Minibinder variants against 2-iminobutanoate/2-iminopropanoate deaminase

The target is 2-iminobutanoate/2-iminopropanoate deaminase from Actinomycetes.

Target sequence: MNDIVGHTDRAPRPAGPYSQSRRRGSVVACAGQAGIRADGSVAEGFVLQFRQTLENLRETLAASGADLTDVIQVRVFLTDPAQFAEMNEVYADFFTDPLPVRTTVTVTLPAPLLVEADLLAVVAD

Starting binder sequence: SLEELAKKLGSRKGQAAFATEVYNRLLKAESEEELYEVMREAKAILDRYKDKFPDLAEAVRSVKFAGRIIFRNRGVELPDWLKSN

Predicted structure:
Amino acid sequence: MNDIVGHTDRAPRPAGPYSQSRRRGSVVACAGQAGIRADGSVAEGFVLQFRQTLENLRETLAASGADLTDVIQVRVFLTDPAQFAEMNEVYADFFTDPLPVRTTVTVTLPAPLLVEADLLAVVAD
Amino acid sequence: SLEELAKKLGSRKGQAAFATEVYNRLLKAESEEELYEVMREAKAILDRYKDKFPDLAEAVRSVKFAGRIIFRNRGVELPDWLKSN
């Protein structure tokens, strides 16, 4: 059984007691990522923050041997529901058919964060 | 200034603005000493205003988040305040 504690310096270090990603067998789970660059700086505005979020998830997926094409579920956490259209525009650059399932909800996040996302992937044989 | 922003801590927008400024100052800090000074100043201000506004939880949460991110990115030991929620 493949068992990986995923870590990469190409995404922000965890802000608490958790792994960037974990793999057990074919299943990879990624901790939530936000629009924070590896150096701690925050991308300016929603579009750049969400793009950075998805790039960070790509890196933490790779640390556990998976890629965006392996993703089956995405959760997106918005601070403002008015950003849904911009979210879809950025999202379409990262996910193509067959699309993962998705849940989008409105939450509070620590300032200056505007968006967070996490995901679940299953690596095919 | 942080003190001017602190006068607006009674609203969620004011709390976000305060925390964002703390984050920006941490990013600009050029030494461990400056990092600790930013956190010390932010904590002192939040402690002074906790009795004036009904709920500063989002400001505290956001400021602690900023500190954890930047201190860990630079390999600096977290002060005790940042080790608890």

All structures and binding outcomes here are computed by a model that predicts structure, and none has been measured in an experiment.

What does R72K do to the starting design? Arg72, on the binder's fourth helix, lies against the target's Ala15 and hydrogen-bonds to its backbone, while its own backbone bonds to the target's Arg13.

Prediction: The variant scores below the start, which remains the current lead. The model cannot place it reliably on the target. Lysine keeps the positive charge, so in this background arginine's longer reach or richer hydrogen bonding may matter.

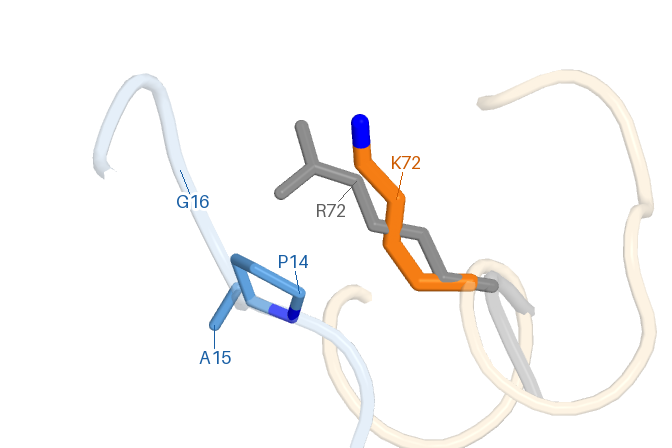
R72K beside the target's Pro14, Ala15 and Gly16, with the old side chain gray, the new one orange and target residues blue. The close-ups each come from a single predicted structure, whose polar contacts are dashed; the text goes by what most predictions agree on, which may be fewer bonds.

What if R72M replaces that arginine, together with R61D? The binder's Arg61, also on helix 4, has no consistent contact with the target.

Prediction: This pair scores far below the current lead, and its binding mode is uncertain. Methionine cannot donate arginine's side-chain hydrogen bond, and the two mutations make the helix considerably less positive. Either mutation could be responsible.

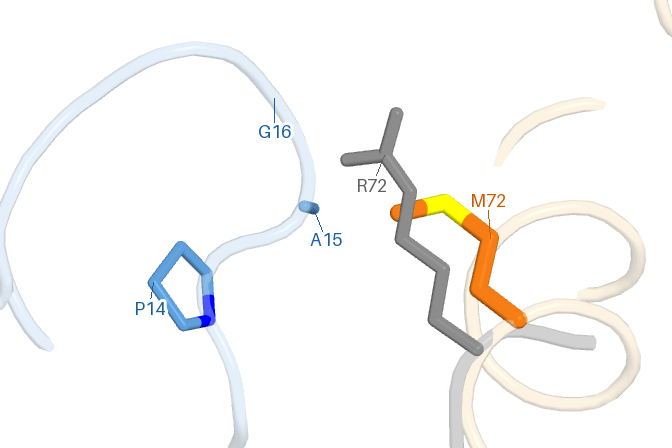
R72M near the target's Pro14, Ala15 and Gly16.

How do F65I and R68L fare together on helix 4? The binder's Phe65 rests against the target's Ile36, Pro110 and Leu113, while its Arg68 only grazes the target's Ala15.

Prediction: Together they score far below the current lead. No dependable complex emerges. The variant gives up both a broad ring on a hydrophobic patch and a peripheral charge, and this comparison cannot apportion the loss.

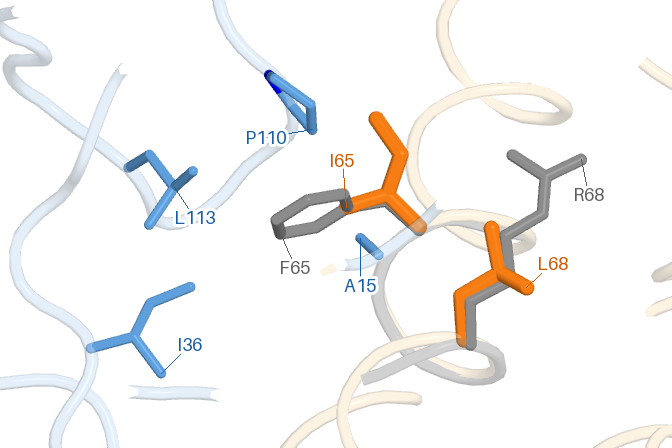
F65I and R68L, overlaid on the earlier design's pose, with the target's Ala15, Ile36, Pro110 and Leu113.

What about L27A with F65M? Leu27, on the binder's second helix, sits against the target's Ser41, and Phe65 covers the hydrophobic patch just described.

Prediction: The combination scores far below the current lead, with no clear placement on the target. Shortening the leucine and exchanging a rigid ring for a flexible chain may loosen the fit of both helices, though the two effects cannot be separated.

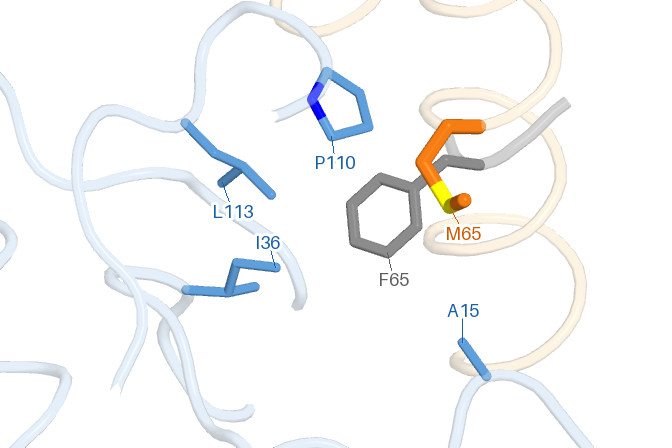
F65M among the target's Ala15, Ile36, Pro110 and Leu113.

What happens with L27N alone, which puts a polar amide where the binder's leucine meets the target's Ser41?

Prediction: Asparagine scores below the current lead, and the model is unsure where the binder sits. The two side chains are similar in size, which suggests that leucine's nonpolar surface is useful here.

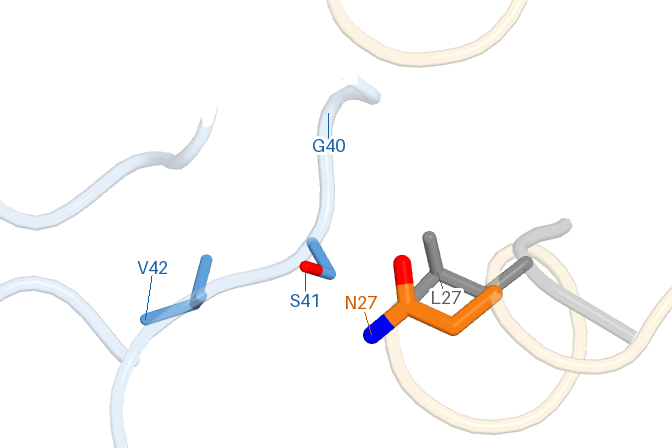
L27N next to the target's Gly40, Ser41 and Val42.

How does L27R compare, with a long, charged side chain replacing the same leucine beside the target's Ser41?

Prediction: It scores far below the current lead and yields no trustworthy arrangement of the two proteins. A likely reason is that a bulky charged group, which favors water, is a poor substitute for compact packing against this target loop.

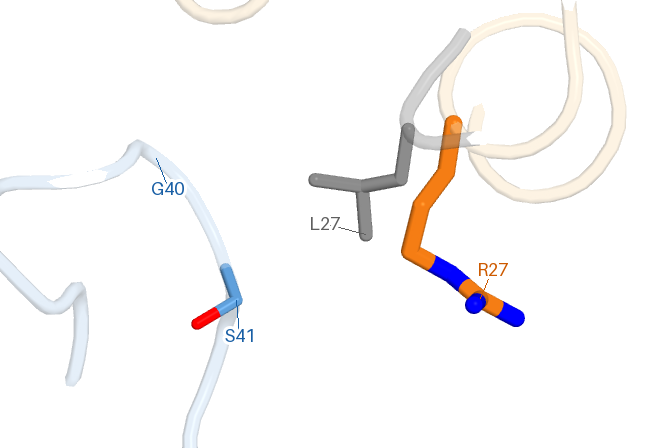
L27R with the target's Gly40 and Ser41.

What is the effect of E58Y? Glu58, on the binder's helix 4, makes only glancing contact with the target's Thr108.

Prediction: The variant scores above the current lead and takes its place, so E58Y is carried forward. Tyr58 lies against Thr108 and hydrogen-bonds to the backbone of the target's Leu109 and Ala111. Tyrosine probably suits this loop because its ring supplies packing surface while holding a hydroxyl out to exposed backbone groups.

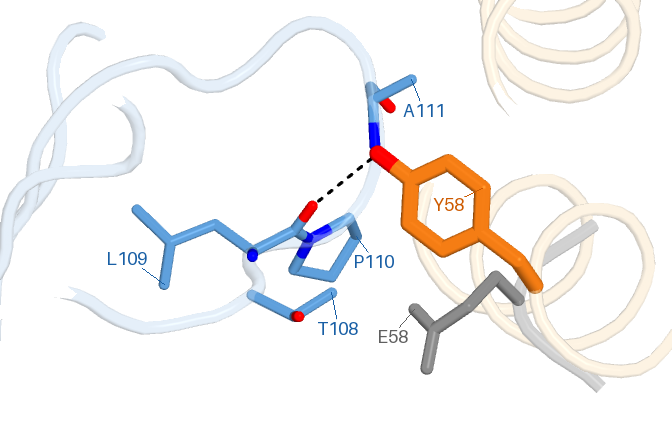
E58Y alongside the target's Thr108, Leu109, Pro110 and Ala111.

What follows from A16L, which enlarges a residue on the binder's helix 2 that just brushes the target's Ala111?

Prediction: With leucine, the design scores below the current lead, and Ala16 stays. Leu16 does settle against Ala111, but the binder's Tyr58 loses its hydrogen bond to that residue's backbone. The added bulk seems to disturb a neighboring interaction worth more than the new contact.

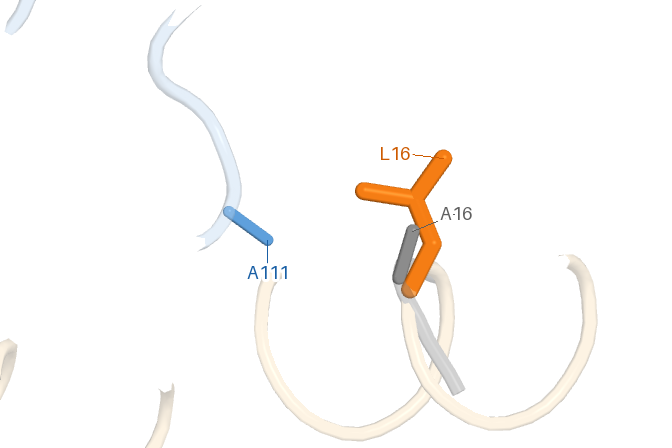
A16L and the target's Ala111.

How does F65I behave on its own, removing the binder's ring from the target's Ile36, Pro110 and Leu113?

Prediction: It scores about level with the current lead, which keeps Phe65. Of those partners, Ile65 retains only Pro110. A smaller hydrophobic residue on that proline appears to be enough, at least with Tyr58 present.

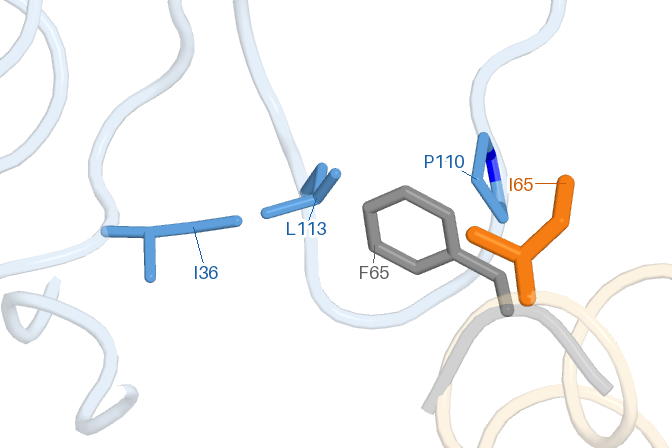
F65I facing the target's Ile36, Pro110 and Leu113.

What does Y58M change? The binder's Tyr58 leans on the target's Thr108 and bonds to the backbone of Leu109 and Ala111.

Prediction: Methionine scores far below the current lead, and the modelled complex becomes unreliable. It offers nonpolar surface but neither a ring nor a hydroxyl, which supports the idea that tyrosine's shape and hydrogen bonding matter here.

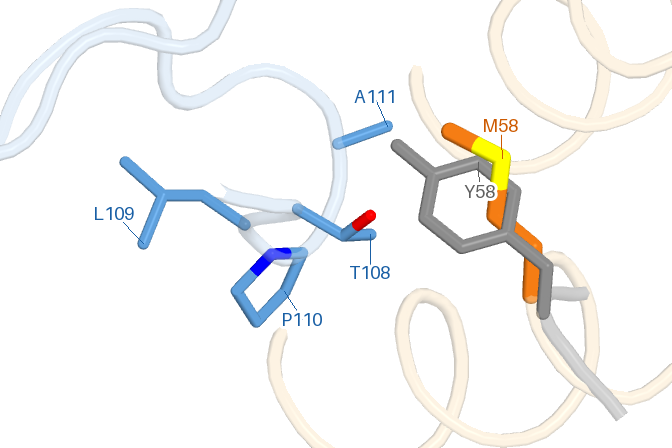
Y58M by the target's Thr108, Leu109, Pro110 and Ala111.

What comes of combining F65V and R72K? In the current lead, Phe65 spans the target's Ile36, Pro110 and Leu113, while Arg72 touches the target's Ala15 and bonds through its own backbone to Arg13.

Prediction: The pair scores above the current lead, and both mutations are carried forward. Val65 touches only Pro110, and Lys72 stays against Ala15 without the bond to Arg13. These reduced contacts do not explain the gain, and neither mutation can be credited alone. Since R72K lowers the score of the starting design, its effect seems to depend on the surrounding sequence.

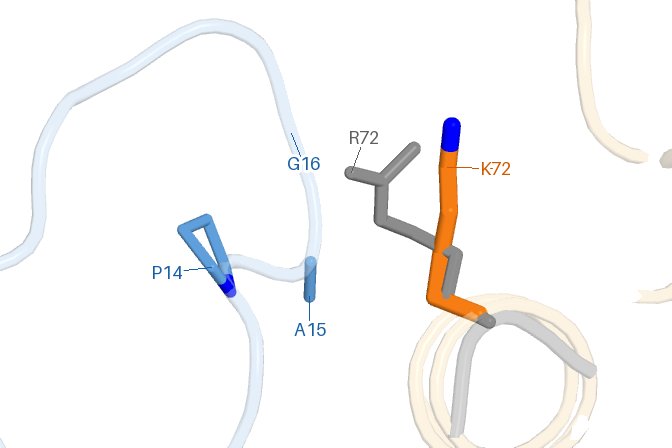
R72K with the target's Pro14, Ala15 and Gly16.

Where does L27R with R68P land? The binder's Leu27 now contacts the target's Gly40 and Ser41, and its Arg68 lightly touches the target's Ala15.

Prediction: This variant scores far below the current lead and cannot be positioned with confidence. L27R is already costly by itself in the starting design. Proline may add to the damage, since it lacks the backbone hydrogen needed to continue helix 4 smoothly.

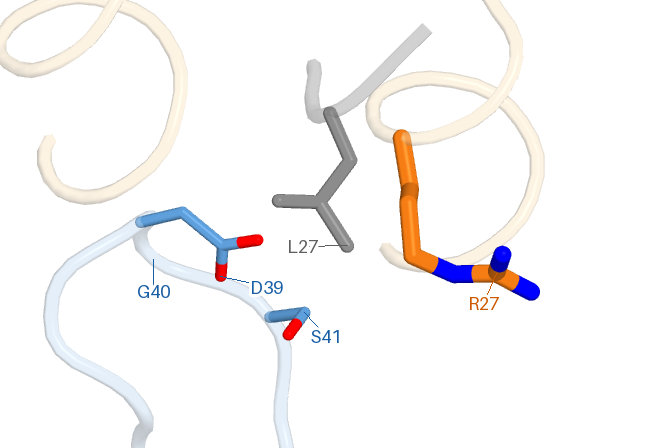
L27R near the target's Asp39, Gly40 and Ser41.

What if Y23F and Y58E are made together? Tyr23, on the binder's helix 2, hydrogen-bonds to the backbone of the target's Gly40 and nestles against Val42 and Pro112. The binder's Tyr58 engages the target's Thr108, Leu109 and Ala111.

Prediction: The result scores far below the current lead, with no well-defined binding mode. Y58E undoes an earlier gain, and Y23F removes the hydroxyl that presumably bonds to Gly40. Both may contribute, but the cost of Y23F alone is unknown.

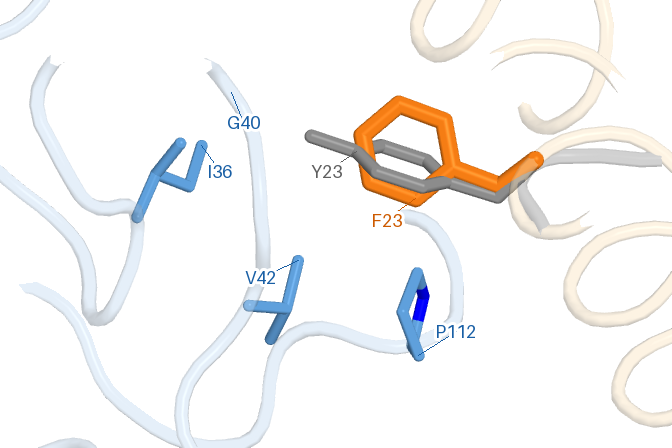
Y23F, overlaid on the earlier design's pose, with the target's Ile36, Gly40, Val42 and Pro112.

How do V65F and N73A fare? On the binder's helix 4, Val65 touches the target's Pro110, and Asn73 hydrogen-bonds to the backbone of the target's Asp39.

Prediction: Scoring above the current lead, this variant replaces it, and both mutations are kept. The restored Phe65 again reaches Ile36, Pro110 and Leu113, while Ala73 rests against Asp39 without the hydrogen bond. Fuller hydrophobic coverage may help, as may alanine's preference for helices, but their shares are not isolated.

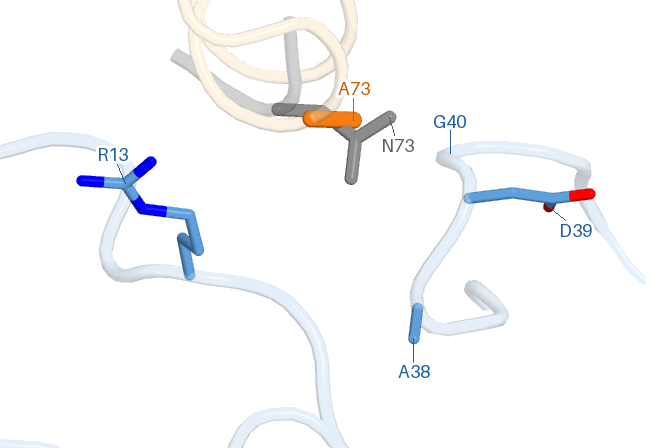
N73A among the target's Arg13, Ala38, Asp39 and Gly40.

What do F65T and I69N do? The binder's Phe65 covers the target's Ile36, Pro110 and Leu113, and its Ile69, one helical turn along, meets the target's Ile36 and Gly40.

Prediction: They score far below the current lead, and the model finds no convincing placement. Both put polar groups against a largely nonpolar surface, where they would probably shed water without gaining good hydrogen-bond partners.

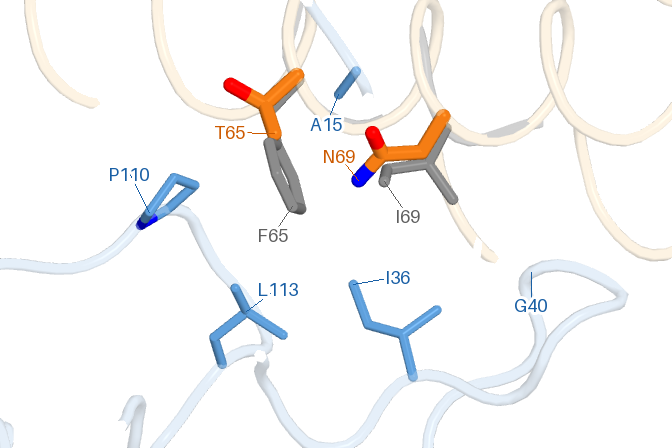
F65T and I69N, overlaid on the earlier design's pose, with the target's Ala15, Ile36, Gly40, Pro110 and Leu113.

What is the effect of S62M? Ser62, on the binder's helix 4, sits against the target's Pro110 and Ala111 and hydrogen-bonds to the backbone of Ala111.

Prediction: The mutation scores far below the current lead and leaves the binder's position in doubt. Methionine lacks serine's hydroxyl and is probably too large for a spot where the helix runs so close to the target loop.

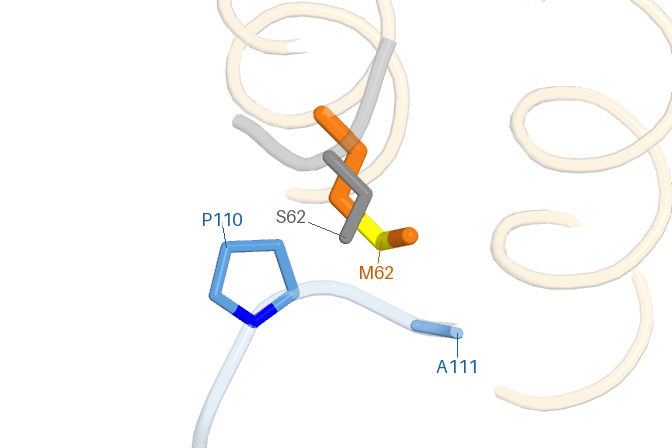
S62M beside the target's Pro110 and Ala111.

The best design overall carries E58Y, R72K and N73A. It scores far above the start, and its interface is predicted with confidence.

Final binder sequence: SLEELAKKLGSRKGQAAFATEVYNRLLKAESEEELYEVMREAKAILDRYKDKFPDLAYAVRSVKFAGRIIFKARGVELPDWLKSN

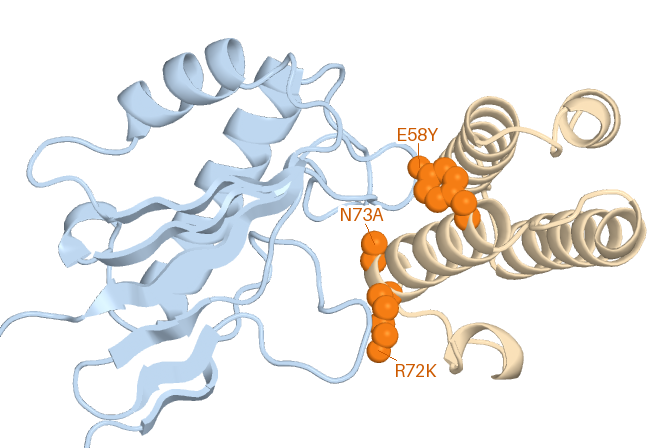
The whole final complex, with the target pale blue, the binder pale orange and the side chains that differ from the start as orange spheres.

What does this target want from a binder? The site is made of loops, and the predictions favor side chains that cover their nonpolar surfaces and bond to their exposed backbone. On the binder's helix 4, that means tyrosine at 58, reaching the backbone of the target's Leu109 and Ala111, and a small serine at 62, close against Pro110 and Ala111. Binder position 65 favors a hydrophobic residue on the target's Pro110. Phenylalanine also covers Ile36 and Leu113, although isoleucine and valine are accommodated in designs with Tyr58. Farther along, the binder's Ile69 and Ile70 meet the target's Gly40, with Ile69 also on Ile36, and a small alanine at 73 suffices against the target's Asp39.

On the binder's helix 2, the predictions favor keeping nonpolar Leu27 against the target's Ser41. The best design also keeps Tyr23, bonded to the backbone of the target's Gly40 and lying against Val42 and Pro112. Binder position 72 is less settled, since lysine fares differently in different backgrounds and is not among the final design's main contacts.

For predicted binding, the single mutations to avoid are asparagine or arginine at 27, methionine at 58 or 62, and leucine at 16. Polar residues at 65 and 69 and proline at 68 also look unfavorable, though that evidence comes only from paired mutations.